Fitting a nanobody to a Panacea domain protein

A surface that mixes aromatic rings with acids and amides asks two things of a binder: to shelter the rings from water, and to replace the hydrogen bonds that polar groups give up on burial. The site considered here, on an antitoxin SocA-like Panacea domain-containing protein from Lactobacillaceae, posed both problems. All structures were computed, and every change in binding reflects a model's assessment of the interface, not a measurement.

Target sequence: MFSNDDVLKEYLIENGNQYSDSVKEKIKAYLGGRKAVLGISSEQPKFKAVQLANWFRVNNYFARQFDYNVDPITQMQVVKLLYFAYGRFLVKSKKRLFSSPILHLQYGPVVEEVHQQFRGMVVLDPDKPDKQAFEDYNLVSSDAEINDLLQKIDEDYSDYTASGLSRITHRAGSPWSMTEKGKPIKDQLIFDQFTKTEE

Starting nanobody sequence: EVQLVESGGGLVQPGGSLRLSCVGSGRFFYAFGVGWYRQAPGQEPEFLARISRRGSTDYADSVKGRFTISRDLAKSTVYLQMDYLKPEDTAVYYCNAFLGGYFGEAWGQGTQVTVSS

This is the structural model for those sequences.
Amino acid sequence: MFSNDDVLKEYLIENGNQYSDSVKEKIKAYLGGRKAVLGISSEQPKFKAVQLANWFRVNNYFARQFDYNVDPITQMQVVKLLYFAYGRFLVKSKKRLFSSPILHLQYGPVVEEVHQQFRGMVVLDPDKPDKQAFEDYNLVSSDAEINDLLQKIDEDYSDYTASGLSRITHRAGSPWSMTEKGKPIKDQLIFDQFTKTEE
Amino acid sequence: EVQLVESGGGLVQPGGSLRLSCVGSGRFFYAFGVGWYRQAPGQEPEFLARISRRGSTDYADSVKGRFTISRDLAKSTVYLQMDYLKPEDTAVYYCNAFLGGYFGEAWGQGTQVTVSS
């Protein structure tokens, strides 16, 4: 017993090169069924995950200059903030914020590139961040869309402890909970979750 | 870019009160701190008060108890309430926003306050 999906897949294989990229994407969406989501853009991310992490480091440093009740940011906080930023950007812009995998680890989603960069560190900047962090902050801040995103993420989550952020990411049905331990969390799962929470 | 516009200055008798306003636009909402400074002719600029993004306030000792900084986020406005004004408070009052990094800080054009009998 063949579905319409099977027939259309065969047709696309035989004739797909004749269609524009827009038509191919519409056909793929149709073949993907009722849960089909238009593809995430293949556009390369503007910034590396480490550059966006550096934005949060410097933002925290500046905030501490005006509020001595603000604690120095931790690696765990940064990787969680990047996960939330990634999910919101995926929904809002249909683009990847960065290329680094986001892994299912014991304490939640972890941005691999950032975790590797700051391996062995808990508190990232007990003092002043390095020169590279400030340069990355300036560069990222000059992009209005991404700066607005990171500002809103900071406003929404800056008061959470690392354990508080972990509790949010561990909820039943979350992308983390639906991903095998040690594996990358798929963009489709992140997109579906953040579509619900952004509404 | 940030534009700051001060208002509310003027002439007032000793013991009187004024409320200064600083209306911001653009990146004003991203400022880590917004504050007030003043400068009298021939004097160095003097810090008076500031309010952080999170609402924490800080005051110079010279104005504690007389000046109060506050904000209205819906109106993009920071206020300086000045009570028990003295002739020594005569100066141009400036609003300042600290944005950090590339954007540095922004200043308004100033508003004159004159305390005279």
């Amino acid at each position: 017993m063949f579905s319409n999906d099977d027939v259309l897949k065969e047709y696309l294989i035989e004739n797909g090169n004749q269609y524009s990229d827009s038509v191919k994407e519409k056909i793929k969406a149709y073949l993907g069924g009722r849960k089909a989501v238009l593809g995430i853009s293949s556009e390369q991310p503007k910034f590396k995950a480490v550059q966006l992490a550096n934005w949060f480091r410097v933002n925290n440093y500046f905030a501490r200059q005006f509020d001595y009740n603000v604690d120095p940011i931790t690696q765990m906080q940064v990787v969680k903030l990047l996960y939330f930023a990634y999910g919101r950007f995926l929904v809002k812009s249909k683009k990847r914020l960065f290329s680094s995998p986001i892994l299912h680890l014991q304490y939640g989603p972890v941005v691999e590139e950032v975790h590797q960069q700051f391996r062995g560190m808990v508190v990232l900047d007990p003092d002043k961040p390095d020169k590279q962090a400030f340069e990355d902050y300036n560069l990222v801040s000059s992009d209005a869309e991404i700066n607005d995103l990171l500002q809103k993420i900071d406003e929404d989550y800056s008061d959470y402890t690392a354990s508080g952020l972990s509790r949010i990411t561990h909820r039943a049905g979350s992308p983390w909970s639906m991903t095998e331990k040690g594996k990358p969390i798929k963009d489709q799962l992140i997109f579906d979750q953040f579509t619900k929470t952004e509404e | 870019e940030v534009q700051l516009v001060e208002s509310g200055g003027g002439l007032v008798q000793p013991g009187g009160s004024l409320r200064l306003s600083c209306v911001g636009s653009g990146r004003f909402f991203y400022a880590f701190g917004v504050g007030w400074y003043r400068q009298a002719p021939g004097q160095e600029p003097e810090f008076l008060a500031r309010i952080s993004r999170r609402g924490s306030t800080d005051y110079a000792d010279s104005v504690k108890g007389r000046f109060t900084i506050s904000r209205d986020l819906a109106k993009s406005t920071v206020y300086l309430q000045m009570d028990y004004l003295k002739p020594e408070d005569t100066a141009v009052y400036y609003c300042n926003a600290f944005l950090g990094g590339y954007f540095g800080e922004a200043w308004g054009q100033g508003t004159q306050v004159t305390v005279s009998s």

Residues are numbered sequentially along each chain, with no antibody numbering scheme. At the start, the binder's F32, R50, S52 and F98 gathered around the target's helical F66. The binder's R53 and R54 formed salt bridges with the target's D154 and D159, respectively.

The first round changed Y to F at position 102 and F to G at position 103, both in CDR3, and as a result predicted affinity was lost. F102 still lay against the target's N138, but without the backbone hydrogen bond that tyrosine had made. Glycine gave up the contact between F103 and the target's S141. Either loss could have mattered, and both mutations were dropped.

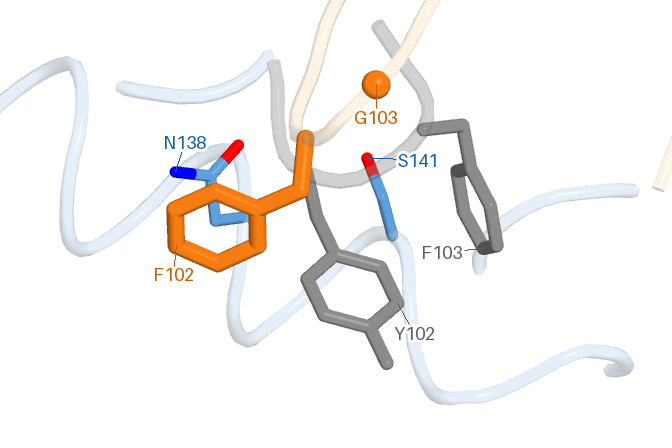
Y to F at position 102 and F to G at position 103 near the target's N138 and S141, with old side chains gray, new ones orange and target residues blue. Throughout, dashed lines are the polar contacts of just the one model drawn; the discussion ignores those that don't recur across predictions.

Against the best design so far, still the original, Y to P at position 30 in CDR1 with S to D at position 52 in CDR2 likely lost heavily on binding. The model could not place this variant reliably. Y30 had hydrogen bonded to the target's D148 and S52 to its D67. Proline cannot donate such a bond, and aspartate would set one acid beside another, so both were suspect.

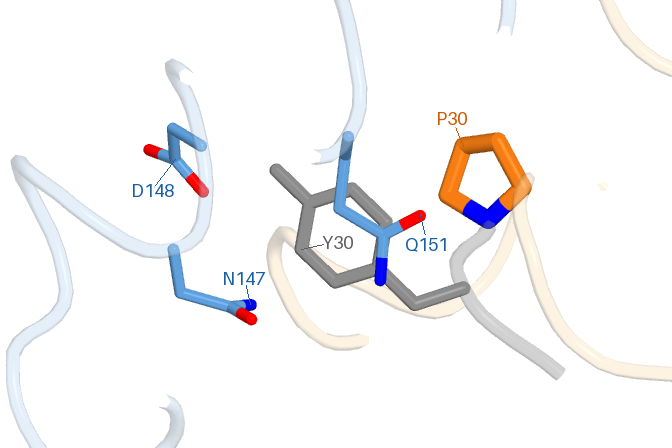
Y to P at position 30, overlaid on the earlier pose, with the target's N147, D148 and Q151.

Introducing F to Y at position 98 in CDR3 sharply lowered predicted binding and left the pose uncertain. F98 had rested against the target's F62 and F66. Tyrosine adds only a hydroxyl, which may have found neither room nor a polar partner among those rings.

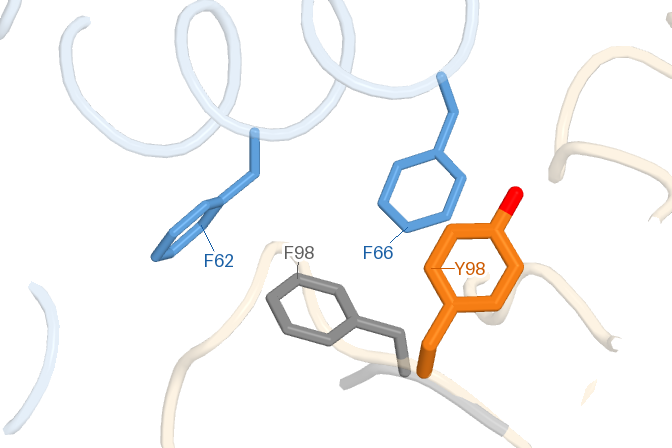
F to Y at position 98, overlaid on the earlier pose, with the target's F62 and F66.

With G to D at position 33 in CDR1 and Y to W at position 102, much of the predicted affinity was lost. No dependable pose emerged. G33 had grazed the target's F66, an unpromising neighbor for a charge, while tryptophan may have been too bulky beside the target's N138.

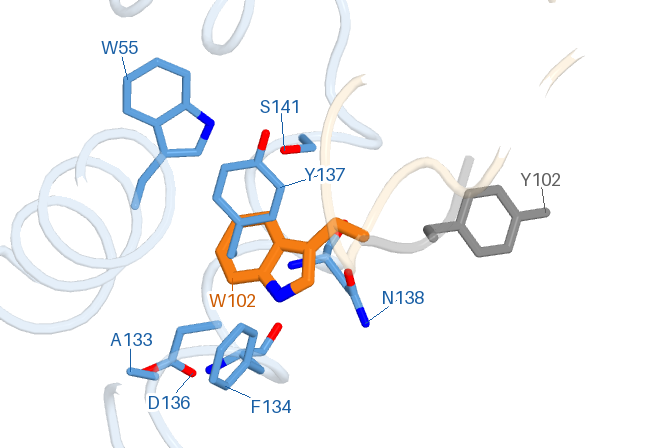
Y to W at position 102, overlaid on the earlier pose, with target residues including F134, Y137, N138 and S141.

Against the best design so far, G to A at position 33 likely won on binding. The new methyl group turned a glancing approach to the target's F66 into firm contact, probably by filling a small nonpolar gap. The binder's R53 also gained a hydrogen bond to the target's N59. A33 was carried forward.

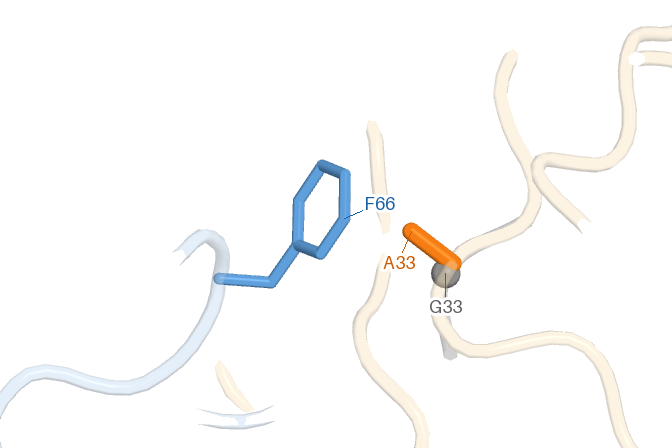
G to A at position 33, with the target's F66.

Introducing F to Y at position 32 in CDR1 greatly lowered predicted binding. F32 had nestled among the target's N59, F62, A63 and F66. The variant had no trustworthy pose, so its contacts could not explain why the hydroxyl fared poorly in this sequence. It was set aside.

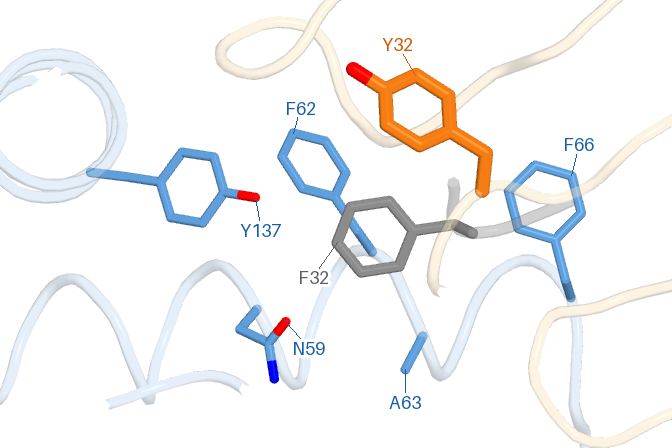
F to Y at position 32, overlaid on the earlier pose, with the target's N59, F62, A63, F66 and Y137.

As a result of S to H at position 56 in CDR2 and G to V at position 101 in CDR3, predicted affinity fell. Histidine traded serine's hydrogen bond to the target's D67 for contact with D67 and Y68, and valine pressed against the target's F62 and Y137. The binder's Y102 reached the target's S141 and S142 but lost its backbone bond to N138, while the binder's R27 lost its bond to the S141 backbone. The added packing apparently did not repay the lost bonds.

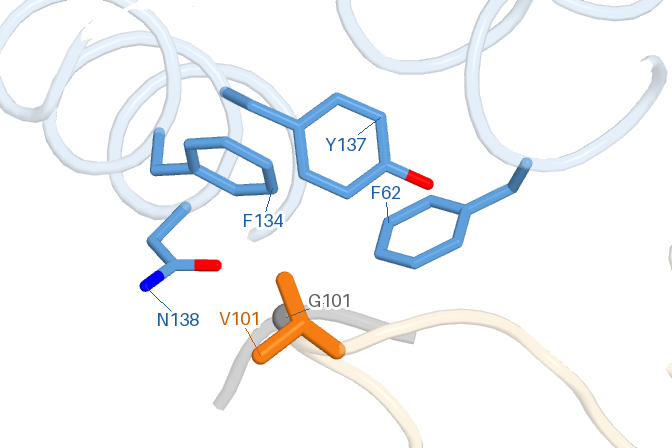
G to V at position 101, with the target's F62, F134, Y137 and N138.

Against the best design so far, S to R at position 56 with Y to F at position 102 likely tied on binding. Arginine exchanged the hydrogen bond to the target's D67 for contact with its Y68. F102 kept both the packing and the backbone bond to the target's N138, suggesting that the tyrosine hydroxyl was dispensable and casting suspicion on G103 in the first round. Neither mutation was kept.

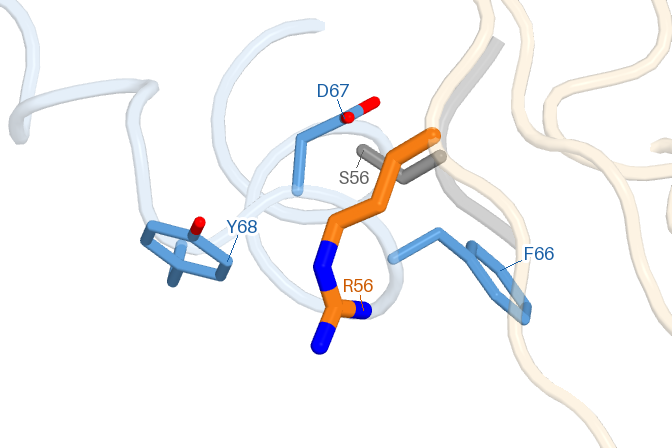
S to R at position 56, with the target's F66, D67 and Y68.

Introducing Y to R at position 30 and Y to D at position 102 lowered predicted binding steeply, leaving no reliable pose. Arginine might seem a natural partner for the target's D148, but it removed the ring that had lain against the target's Q151. Aspartate meanwhile brought a charge toward the target's N138, and the two effects could not be separated.

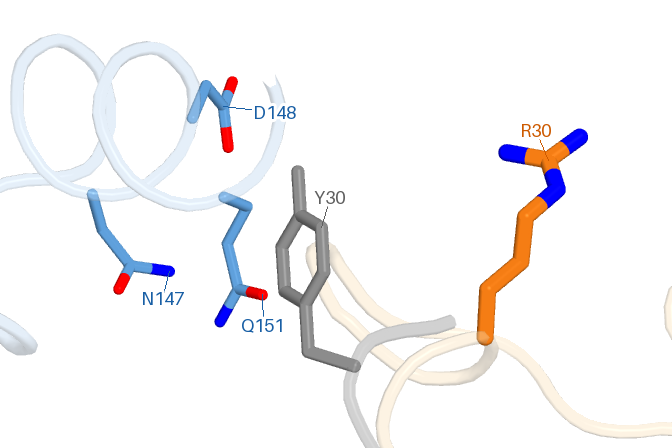
Y to R at position 30, overlaid on the earlier pose, with the target's N147, D148 and Q151.

As a result of Y to H at position 30, predicted affinity dropped sharply. The pose was again unresolved. Histidine is aromatic and can donate a hydrogen bond, but it is shorter than tyrosine and perhaps could not reach the target's D148 while covering Q151.

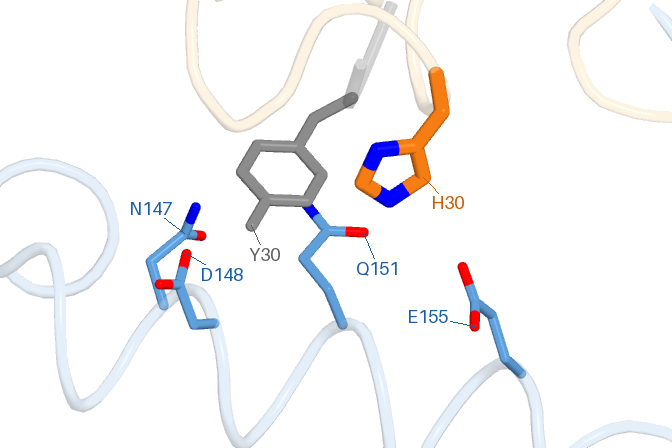
Y to H at position 30, overlaid on the earlier pose, with the target's N147, D148, Q151 and E155.

Against the best design so far, G to K at position 100 in CDR3 likely lost by a wide margin. The model found no convincing arrangement. G100 had only brushed the target's F62, and a long, charged side chain may have crowded that ring or disturbed a loop shape that depended on glycine.

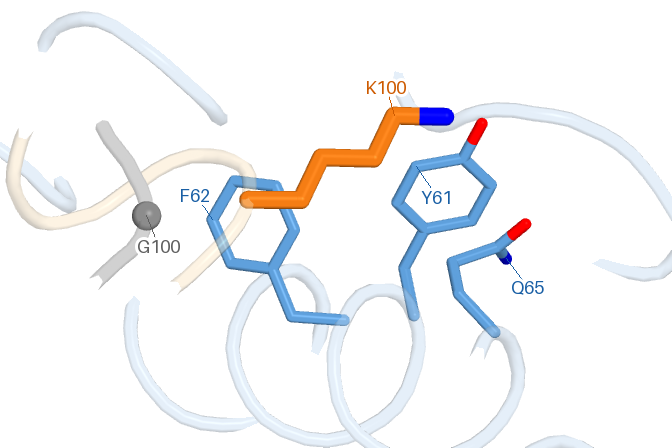
G to K at position 100, overlaid on the earlier pose, with the target's Y61, F62 and Q65.

Introducing F to R at position 29 in CDR1 with F to Y at position 32 raised predicted binding. Y32 kept phenylalanine's contacts and added hydrogen bonds to the target's N59 and Y137. R29 made only faint contact with the target's D148, where F29 had made no lasting contact at all. Since Y32 alone had fared badly, its benefit seemed to depend on R29. Attraction to the acidic surface or a change in the loop might be responsible, but the contacts did not settle this. Both mutations were carried forward.

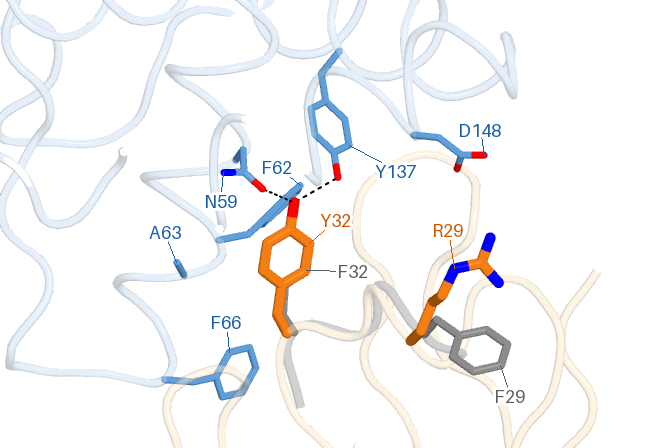
F to Y at position 32 and F to R at position 29, with the target's N59, F62, A63, F66, Y137 and D148.

As a result of S to M at position 56 and Y to N at position 102, predicted affinity was gained. Methionine gave up the hydrogen bond to the target's D67 and lay along D67 and Y68. Asparagine preserved the backbone bond to the target's N138 and added a side-chain bond, as paired amides readily can. The binder's S52 also took up packing against the target's D67 as R54 relinquished it. Both mutations were kept, though their separate contributions were unknown.

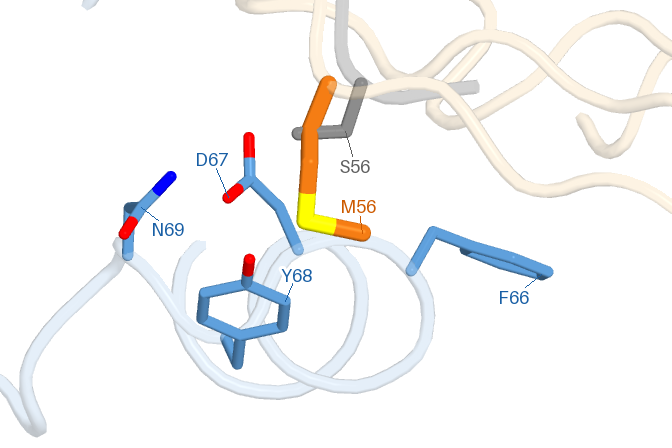
S to M at position 56, with the target's F66, D67, Y68 and N69.

Against the best design so far, Y to S at position 30 with N to F at position 102 likely lost on binding. Serine retained a hydroxyl but no longer bonded to the target's D148 and scarcely reached Q151. F102 kept the backbone bond to the target's N138 but could not make the side-chain one. Each change thus removed a polar link.

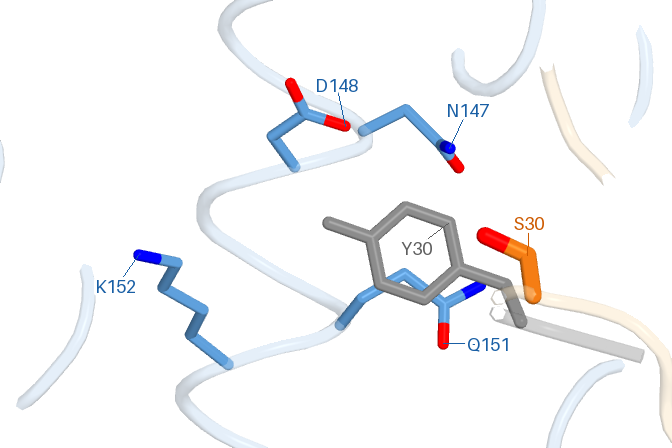
Y to S at position 30, with the target's N147, D148, Q151 and K152.

Introducing A to I at position 33 and G to W at position 100 lowered predicted binding greatly. Isoleucine still met the target's F66, but the binder's R50 and S52 lost their hold on that ring. Tryptophan only skimmed the target's Y137, as glycine had, and no longer touched F62. The binder's N102 also lost its backbone bond to the target's N138. The extra bulk probably pushed the surfaces apart, despite a new salt bridge from the binder's R29 to the target's E155.

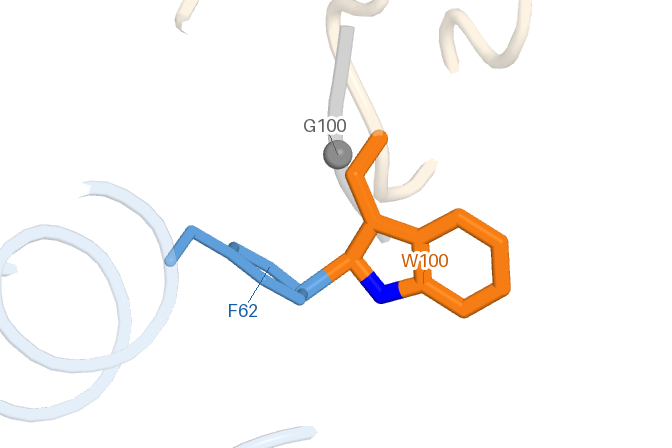
G to W at position 100, with the target's F62.

With R to K at position 53 in CDR2, predicted affinity was neither gained nor lost. Lysine reproduced the hydrogen bonds to the target's N59 and Q151 and the salt bridge to its D154. A long, positive donor seemed sufficient, and R53 stayed.

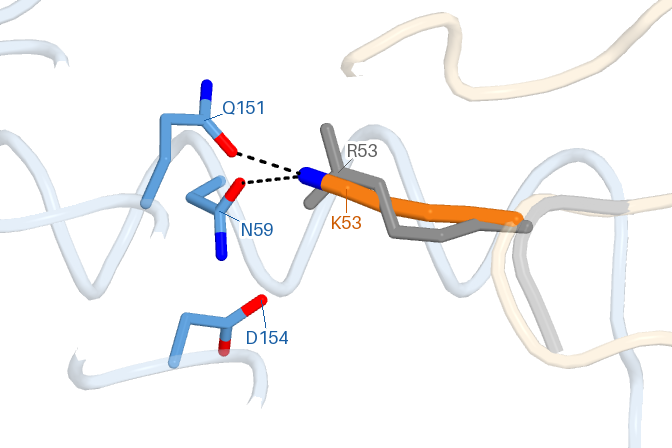
R to K at position 53, with the target's N59, Q151 and D154.

Against the best design so far, Y to F at position 32 with N to F at position 102 likely lost on binding. Both packed as their predecessors had, but F32 lacked the bonds to the target's N59 and Y137, and F102 lacked the side-chain bond to its N138. The binder's R53 also let go of the target's Q151. Packing alone appeared unable to replace these links.

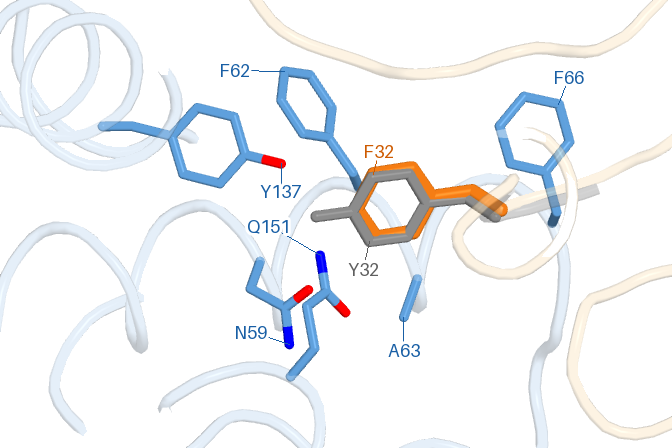
Y to F at position 32, with the target's N59, F62, A63, F66, Y137 and Q151.

Introducing Y to L at position 32 and M to R at position 56 lowered predicted binding markedly. Leucine still met the target's F62 and F66 but lost contact with N59, A63 and Y137. The binder's R53 lost its bond to the target's N59, and S52 its packing against D67. Arginine covered the target's D67 and Y68 much as methionine had, making leucine the likelier cause.

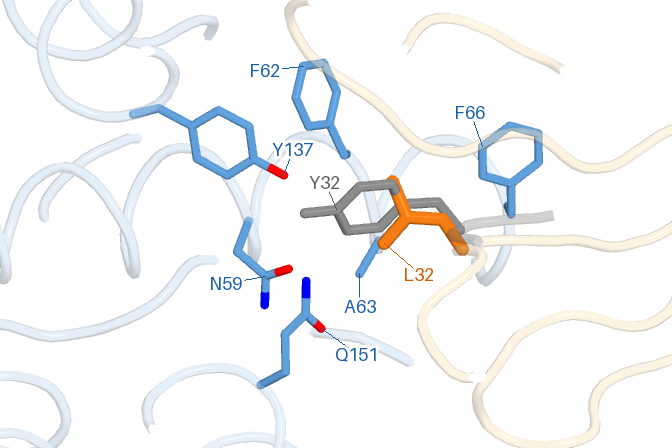
Y to L at position 32, with the target's N59, F62, A63, F66, Y137 and Q151.

The best design overall carried R29, Y32, A33, M56 and N102. It was predicted to bind far better than the starting nanobody, and its interface was modelled with confidence.

Final nanobody sequence: EVQLVESGGGLVQPGGSLRLSCVGSGRFRYAYAVGWYRQAPGQEPEFLARISRRGMTDYADSVKGRFTISRDLAKSTVYLQMDYLKPEDTAVYYCNAFLGGNFGEAWGQGTQVTVSS

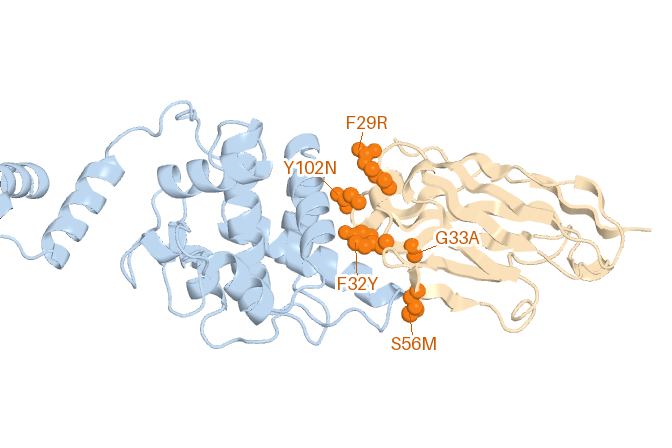
The final complex, with the target pale blue, the binder pale orange and side chains that differ from the start shown as orange spheres.

The predictions favored a close fit around the target's F62 and F66, provided by the binder's F98, a small nonpolar A33 and an aromatic ring at position 32. Tyrosine there added hydrogen bonds, but was favored only alongside R29. Around this core they favored the binder's Y30 for the target's D148 and Q151, arginine or lysine at binder position 53 for the target's D154, and the M56 and N102 pair for the target's Y68 and N138. The binder's R54 salt bridge persisted but was never tested by mutation. The changes to avoid were a hydroxyl at position 98, replacement of Y30 and a large side chain at position 100. Evidence from paired mutations also argued, less firmly, against bulk or charge at 33, an acid at 52, leucine at 32 and glycine at 103.